A methionine sits midway along one helix of the DUF1104 domain-containing protein from Sulfurimonas, its greasy side chain set between a glutamate one turn before it and a lysine one turn after. This helical protein is the target, and the binder is a 120-residue nanobody.

Target sequence: MKKITFAIIMTFTFTGSIYANECLESLNKYNEYSDLSKDATDNKIKLKHESASMDYLKKVSIYCDHLKEEEREDIEQVLEDYKKK

Starting nanobody sequence: QVQLQESGGGLVQAGGSLRLSCAASGSISGIDFMGWYRQAPGKQRELVAHSSSDGITNYADSVKGRFTISRDNAKNTVYLQMNSLKPEDTAVYYCNALRKPSPLKVDDYWGQGTQVTVSS

Computed backbone of the complex, before any changes:
């Protein structure tokens, strides 16, 4: 859907720590594959996308728990602004 | 906090079956994903099966057709039915649960593991 837009938002907003960049990327990928799974009509494709979404959700746990508070607030603001578009 | 406790492991001959149970404290309806991992001696922990809150399941290629994950919400328990067991299925099996209480928070819970040993 807006995969390139997500990547551009990630690079624009977080030029800081590797954890912040990976956290946002993992969140974007989780959402993308979750949406693809929900939209899929073929069960095989649906399961493939759900599996990918779970892999990225685990990466969210790994990377986003390492965020400094300022980084966390910045990422939360980016996500909030994106949803309001 | 969610606490996970596995049971049902043991020693079984090749071709046999076992059913693992993972009981969670509190309701598993609030858990976004539940799954099973295994770790053989000297190897990294690997995903075996997982189930989403939407009821979607997925399996590692090595266990497809032999293992089945299921949930019993009344008992706050997830199961792994393991059929046609092979010696290469020998490992410690860990239950895992993921809960996402907010956009940047993922709570990752693990059980202590249960040993499965498949003899030839």
């Amino acid at each position: 859907m807006k995969k390139i837009t997500f990547a551009i938002i990630m690079t624009f907003t977080f030029t800081g720590s590797i954890y912040a960049n990976e956290c946002l990327e993992s969140l974007n990928k989780y959402n993308e594959y979750s949406d693809l799974s929900k939209d899929a009509t073929d069960n095989k494709i649906k399961l493939k996308h759900e599996s990918a979404s779970m892999d990225y959700l685990k990466k969210v746990s790994i990377y986003c728990d390492h965020l400094k508070e300022e980084e966390r607030e910045d990422i939360e603001q980016v996500l909030e602004d994106y949803k309001k578009k | 906090q969610v606490q996970l406790q596995e049971s049902g492991g043991g020693l079984v001959q090749a071709g046999g079956s076992l059913r693992l149970s993972c009981a969670a404290s509190g309701s598993i309806s609030g858990i976004d994903f539940m799954g099973w991992y295994r770790q053989a001696p000297g190897k990294q922990r690997e995903l075996v099966a997982h189930s989403s809150s939407d009821g979607i399941t997925n399996y590692a290629d090595s266990v497809k057709g032999r293992f089945t994950i299921s949930r019993d919400n009344a008992k706050n328990t997830v199961y792994l039915q393991m059929n046609s067991l092979k010696p290469e299925d020998t490992a410690v099996y860990y239950c895992n649960a993921l809960r996402k209480p907010s956009p940047l928070k993922v709570d990752d819970y693990w059980g202590q593991g249960t040993q499965v040993t498949v003899s030839s």

All structures and binding outcomes here are computed, and none has been measured in an experiment. Residues are numbered sequentially along each chain, not by an antibody scheme. Every swap is made in the binder, and each design is compared with the parent sequence, the best one up to that point. The model cannot place the starting nanobody on the target with confidence, so its residues have no known contacts.

The first design changes Ile56 to Lys in CDR2, and Asn96 to Asp and Leu104 to Phe in CDR3. Predicted binding is essentially unchanged. Two new charges and an aromatic ring leave the placement uncertain, and the swaps are dropped.

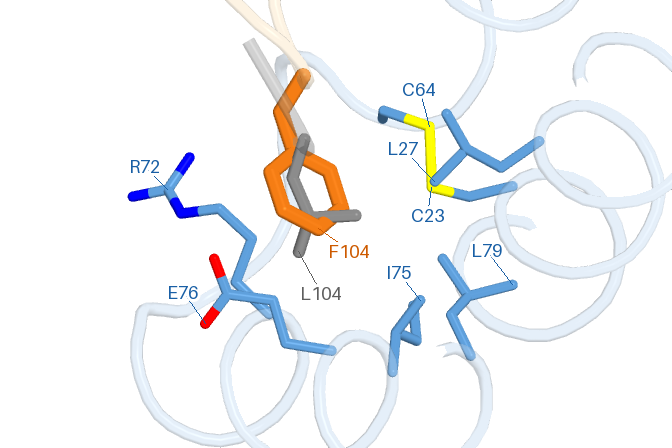
Leu104 to Phe near the target's Leu27, Arg72, Ile75 and Glu76, with the old side chain in gray, the new in orange and target residues in blue. The close-ups each come from a single predicted structure, whose polar contacts are dashed; the text counts only contacts that most of the models share.

The next combines His50 to Leu and Thr57 to Pro in CDR2 with Leu98 to Gly in CDR3. It is predicted to bind worse, again without a dependable pose. Proline restricts a backbone and glycine loosens it, but no single swap can be blamed.

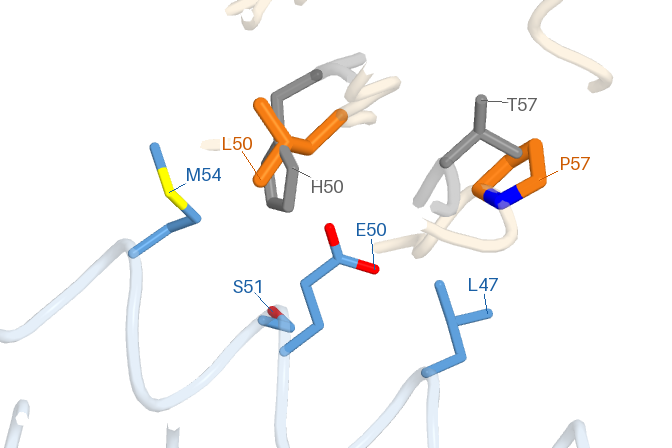
His50 to Leu and Thr57 to Pro, with the target's Leu47, Glu50, Ser51 and Met54.

Three CDR3 side chains are then enlarged together: Asn96 to Tyr, Leu104 to Trp and Val106 to Leu. This design scores below the parent sequence. The added bulk yields no settled complex, so there are no contacts to explain the loss.

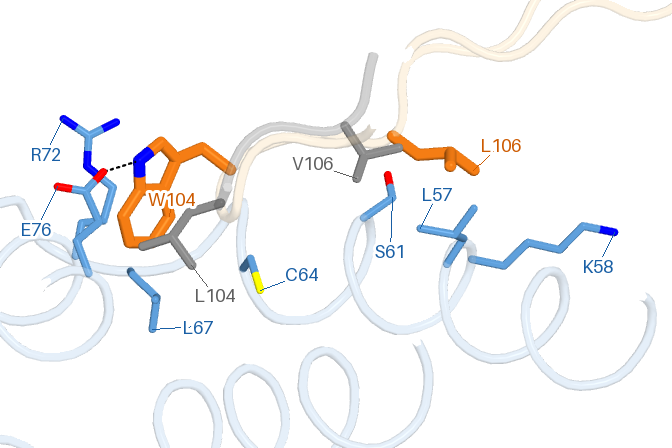
Leu104 to Trp and Val106 to Leu, with the target's Leu57, Ser61, Arg72 and Glu76.

Lys105 to Gln removes a positive charge from CDR3. Predicted binding stays about level, and the swap is not kept. With the nanobody still unplaced, this says little about the charge's role in a complex.

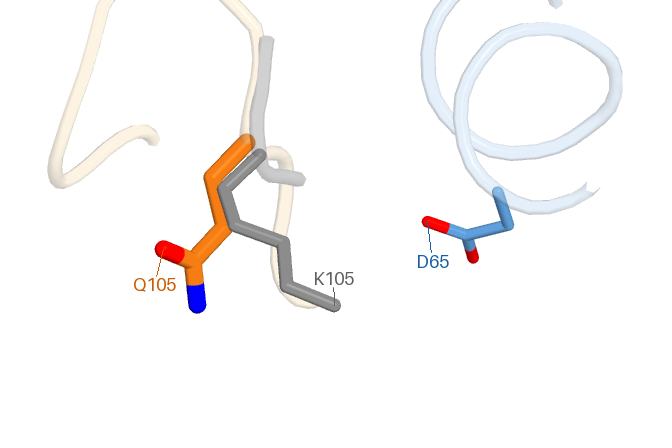
Lys105 to Gln beside the target's Asp65.

In CDR1, Phe33 to Trp exchanges one aromatic side chain for a larger one. The design scores about the same as the parent sequence. Its position on the target remains uncertain, and phenylalanine stays.

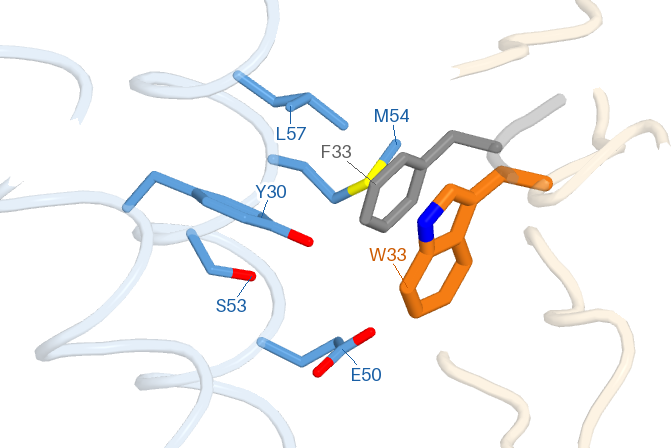
Phe33 to Trp among the target's Glu50, Ser53, Met54 and Leu57.

His50 to Ala trims a polar ring in CDR2 to a methyl group. Predicted binding is improved, and a credible pose appears, with Ala50 resting against the target's Met54. A small side chain probably leaves room for the methionine to settle against the binder. The earlier design with leucine here is consistent with this, though it carried other swaps. Ala50 joins the parent sequence.

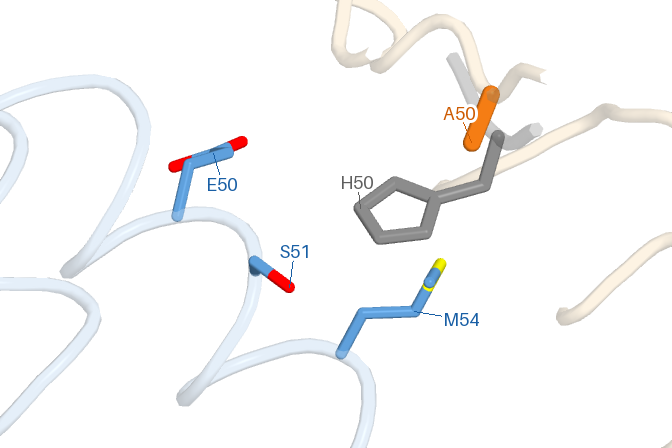
His50 to Ala, with the target's Glu50, Ser51 and Met54.

In this complex, Leu104 of CDR3 touches the target's Leu27, Arg72, Ile75 and Glu76. Changing Leu104 to Asn gives a design that is predicted to bind worse. The pose becomes unreliable, perhaps because the amide gives up nonpolar contact without finding suitable hydrogen bonds.

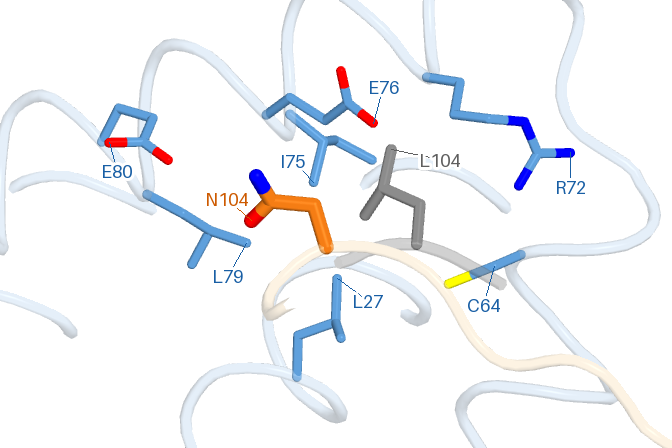
Leu104 to Asn near the target's Leu27, Arg72, Ile75 and Glu76.

Leu104 to Thr puts a short, branched side chain in place of the same leucine. It scores above the parent sequence and is carried forward. Thr104 hydrogen bonds to the target's Arg72 and Glu76, and its backbone also bonds to that arginine. Elsewhere, binder Asn58 reaches target Leu47, while binder Asp54 comes close to the like charge of target Glu50. Since asparagine is also polar, the gain probably depends on threonine's shape, which presents a hydroxyl to the charged pair while retaining a methyl group for packing.

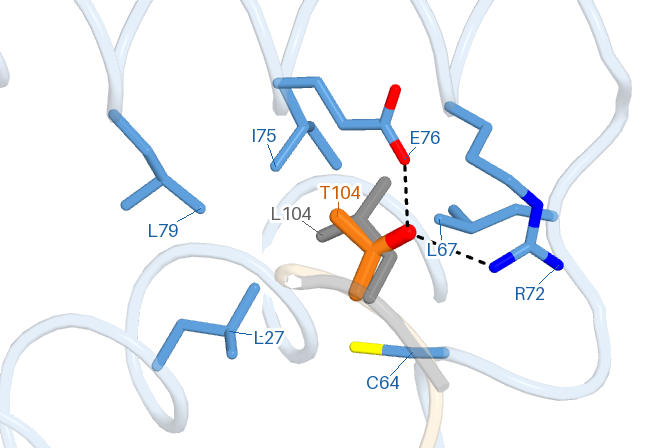
Leu104 to Thr, with the target's Arg72, Ile75 and Glu76.

Ile56 in CDR2 lies against the target's Lys46, Leu47 and Glu50. With Ile56 to Lys, now made alone, predicted binding is sharply reduced and the pose is no longer trustworthy. Although lysine could in principle pair with the glutamate, it brings a charge near the target's own lysine and probably loses isoleucine's compact nonpolar fit.

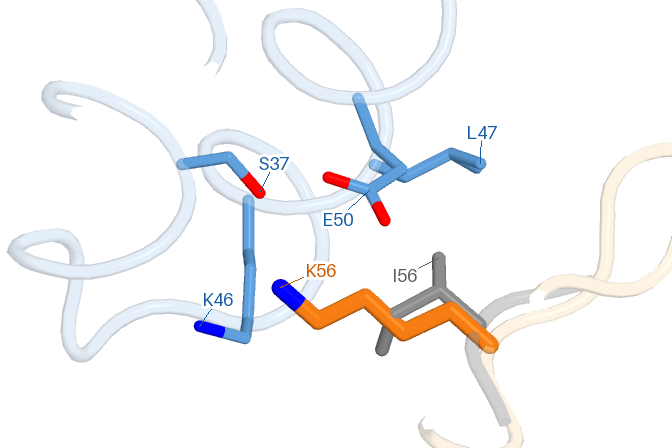
Ile56 to Lys overlaid on the parent's pose, with the target's Lys46, Leu47 and Glu50.

The following design joins Phe33 to Ile, Asn58 to Asp and Asp108 to Tyr. In the parent sequence, Phe33 covers the target's Glu50, Met54 and Leu57, Asn58 touches target Leu47, and Asp108 forms a salt bridge with target Lys58. It is predicted to bind far worse and cannot be placed reliably. Losing the ring, losing the salt bridge and adding an acid near target Glu50 could each contribute.

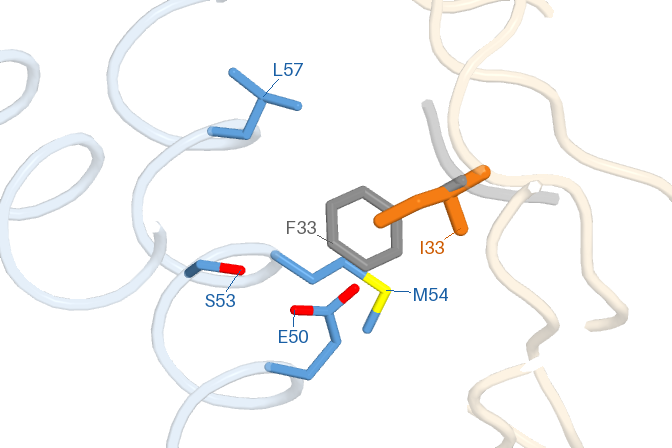
Phe33 to Ile overlaid on the parent's pose, with the target's Glu50, Ser53, Met54 and Leu57.

Val106 to Leu adds one carbon to a CDR3 residue nestled against the target's Leu57, Val60 and Ser61. The design scores far below the parent sequence, and the model loses confidence in the complex. Both residues are hydrophobic, so shape is the likely cause, with the longer leucine crowding a space that valine fills closely.

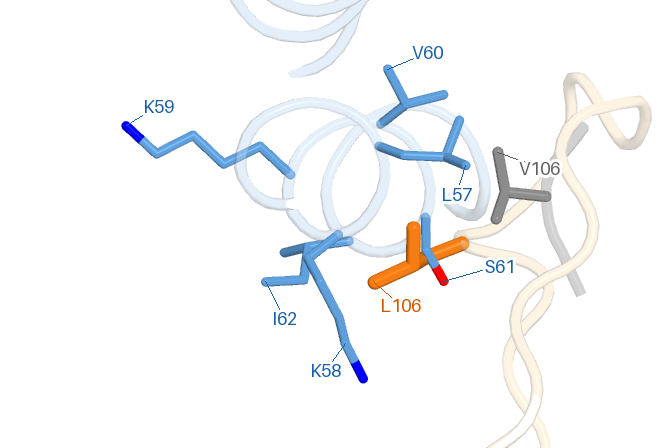
Val106 to Leu overlaid on the parent's pose, with the target's Leu57, Val60 and Ser61.

Phe33 to Asn, Lys100 to Ile and Thr104 to Glu come next, as one design. They replace the ring over target Met54, a CDR3 lysine lying along target Tyr30 and Leu57, and the threonine bonded to target Arg72 and Glu76. Predicted binding is greatly reduced, with no convincing pose left. The causes cannot be separated, although the design both removes aromatic packing and puts an acid near a target glutamate.

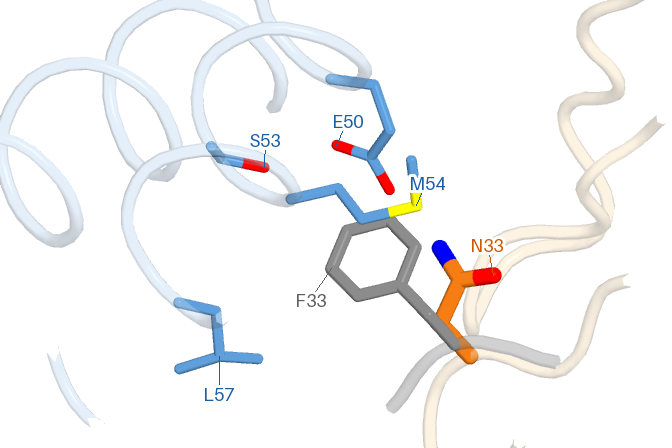
Phe33 to Asn overlaid on the parent's pose, with the target's Glu50, Met54 and Leu57.

Ile56 to Thr keeps the branching of the residue that meets the target's Lys46, Leu47 and Glu50, but makes it smaller and polar. This design is predicted to bind much worse. Thr56 makes no lasting contact and the nanobody shifts: binder Phe33, Ala50 and Ser52 lose target Leu57, Met54 and Glu50 respectively, while new contacts form elsewhere. Together with the lysine result, this suggests that nonpolar bulk at position 56 holds CDR2 in place.

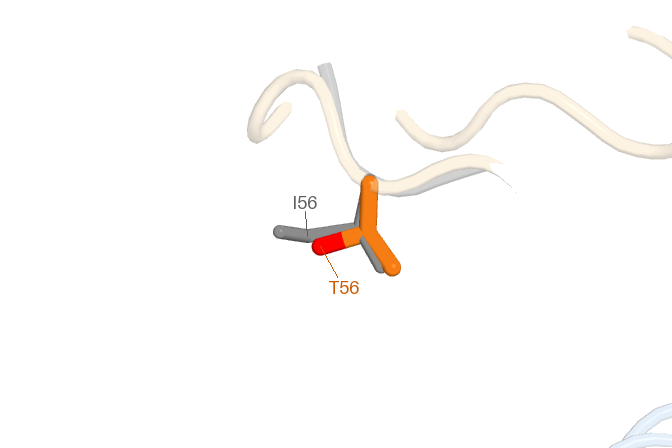
Ile56 to Thr, with the earlier binder overlaid on the new pose and no target residue near enough to draw.

Asp32 in CDR1 only grazes the target's Tyr30 and Leu57. When the swap is Asp32 to Met, predicted binding is improved, and the design becomes the parent sequence. Met32 packs against target Leu57, so the gain plausibly comes from replacing a charge beside a hydrophobic patch with a flexible nonpolar chain.

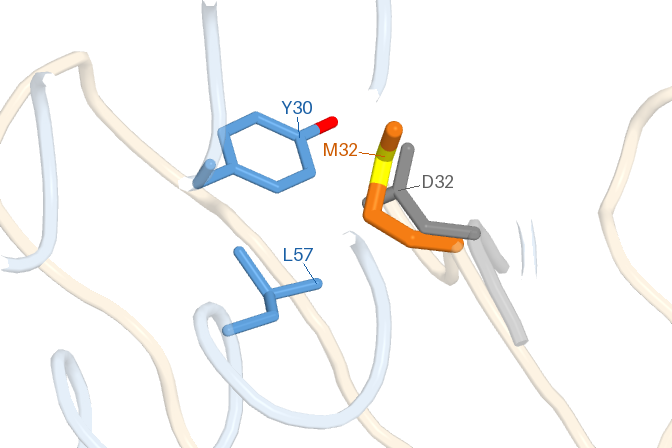
Asp32 to Met beside the target's Tyr30 and Leu57.

Lys100 to Phe changes the CDR3 residue that lies along those same two target residues. It scores well below the parent sequence. Phe100 keeps both contacts and adds target Leu27, while binder Lys105 loses touch with target Arg72. The ring may disturb the loop in this particular sequence, but the contacts do not clearly explain so large a drop.

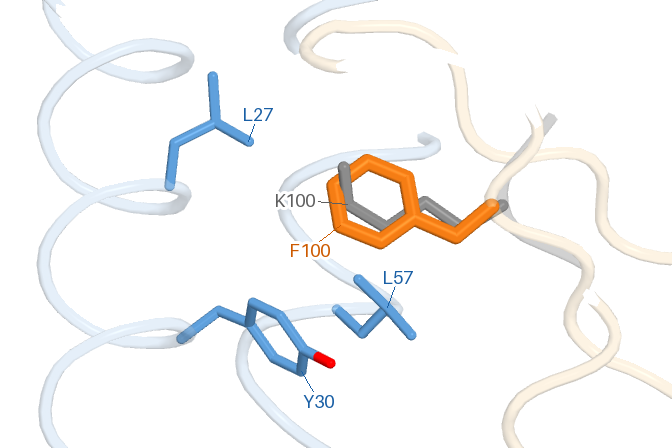
Lys100 to Phe, with the target's Leu27, Tyr30 and Leu57.

Pro101 to Ala alters the neighboring residue, which has no consistent contact with the target. Predicted binding is about unchanged, and the parent sequence stands. Ala101 also stays clear of the target. Binder Lys100 loses its contact with target Leu57, and Val106 its backbone hydrogen bond to target Ser61, at little apparent cost.

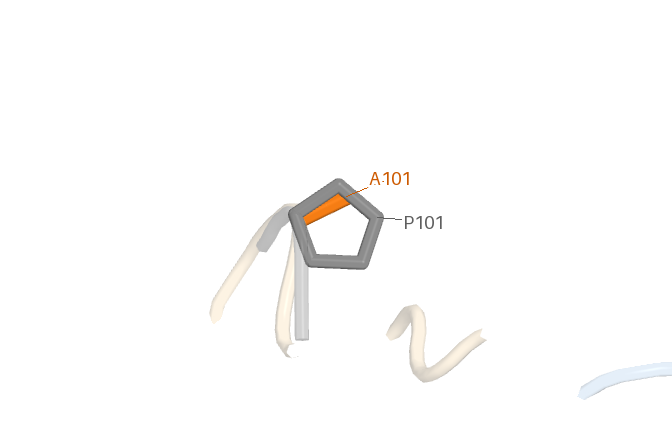
Pro101 to Ala, with no target residue near enough to draw.

Lys100 to Phe and Pro101 to Ala are then combined with Asn58 to Trp, at a CDR2 position that by now hydrogen bonds to the target's Ser51. The design is predicted to bind better, and all three swaps are kept. Trp58 retains a hydrogen bond to that serine and spreads over target Glu50, Ser51 and Met54. Phe100 lies on target Tyr30 and Leu57, binder Phe33 gains target Ser53, and binder Lys105 trades its contact with target Arg72 for a salt bridge to target Asp65. The tryptophan's broad contact may help, and alanine may free the loop to accommodate phenylalanine. Neither idea is tested separately, so the credit belongs to the combination.

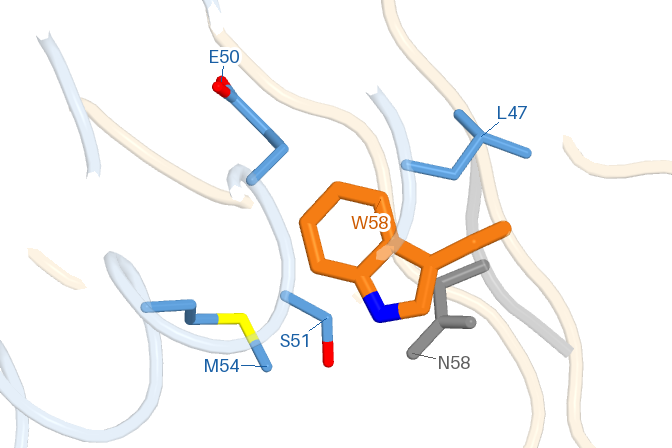
Asn58 to Trp, with the target's Leu47, Glu50, Ser51 and Met54.

Lys105 to Trp replaces the side chain that now pairs with the target's Asp65. Predicted binding is strongly reduced. Trp105 leans on target Arg72 instead, and binder Thr104 loses a hydrogen bond to that arginine. Glutamine made little difference here before there was a pose, but in this complex the lost charge pair and the intruding ring probably both matter.

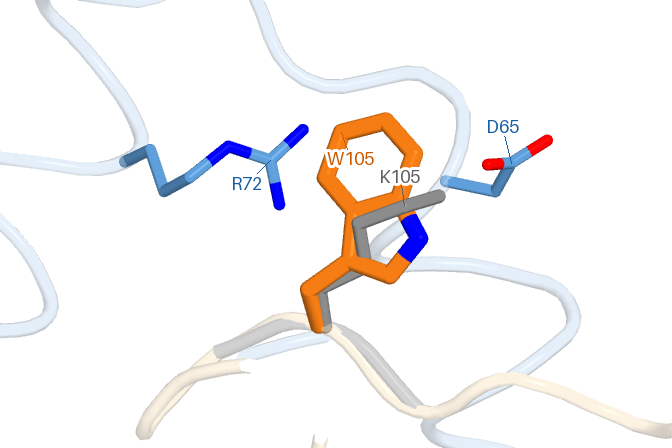
Lys105 to Trp, with the target's Asp65 and Arg72.

Thr104 to Phe replaces a residue that hydrogen bonds to the target's Arg72 and Glu76 and touches its Ile75. The design scores far below the parent sequence. Phe104 reaches more of the target, adding Leu27 and Leu79, but the hydrogen bonds are gone. The broader nonpolar contact apparently cannot replace them, which agrees with threonine's earlier advantage over leucine.

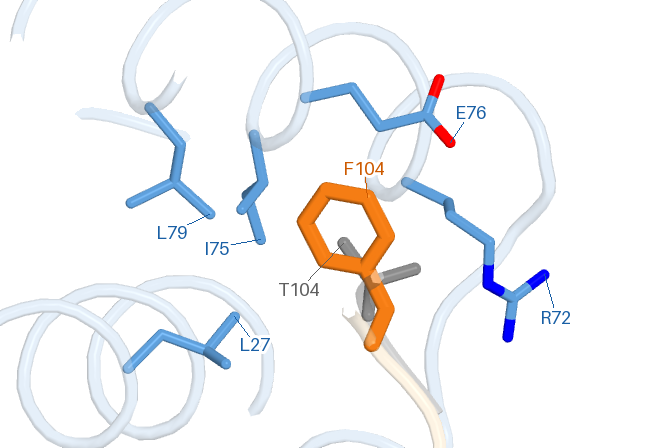
Thr104 to Phe among the target's Leu27, Arg72, Ile75, Glu76 and Leu79.

The best design overall therefore carries Asp32 to Met, His50 to Ala, Asn58 to Trp, Lys100 to Phe, Pro101 to Ala and Leu104 to Thr. It is predicted to bind far better than the starting nanobody, with a confidently modelled interface.

Final nanobody sequence: QVQLQESGGGLVQAGGSLRLSCAASGSISGIMFMGWYRQAPGKQRELVAASSSDGITWYADSVKGRFTISRDNAKNTVYLQMNSLKPEDTAVYYCNALRFASPTKVDDYWGQGTQVTVSS

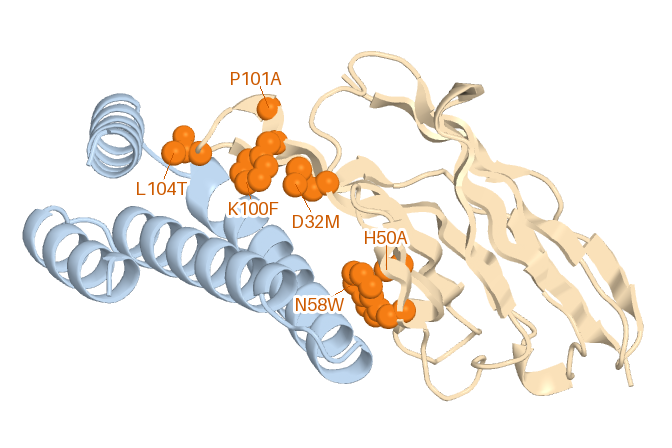
The whole final complex, with the target in pale blue, the binder in pale orange and side chains that differ from the start as orange spheres.

Against this target, the predictions favor close nonpolar cover over its Met54 and Leu57. Around the methionine, the binder supplies a small Ala50, aromatic Phe33 and Trp58, and framework Leu47. Around the leucine it supplies Met32, Leu98, Phe100 and a compact Val106, with Phe100 favored only alongside the swaps at 58 and 101. Hydrophobic Ile56 secures the CDR2 edge.

Polar partners surround this core. Binder Thr104 bonds to target Arg72 and Glu76, binder Lys105 pairs with target Asp65, binder Asp108 and Asn96 engage target Lys58, and binder Ser52 bonds to target Glu50, though not all of these are tested individually. The predictions disfavor histidine at binder position 50, aspartate at 32, lysine or threonine at 56, leucine at 106, asparagine at 104, and large rings at 104 or 105. Extra contact alone is not enough, and added bulk is best kept away from the hydrogen bonds and charge pairs of CDR3.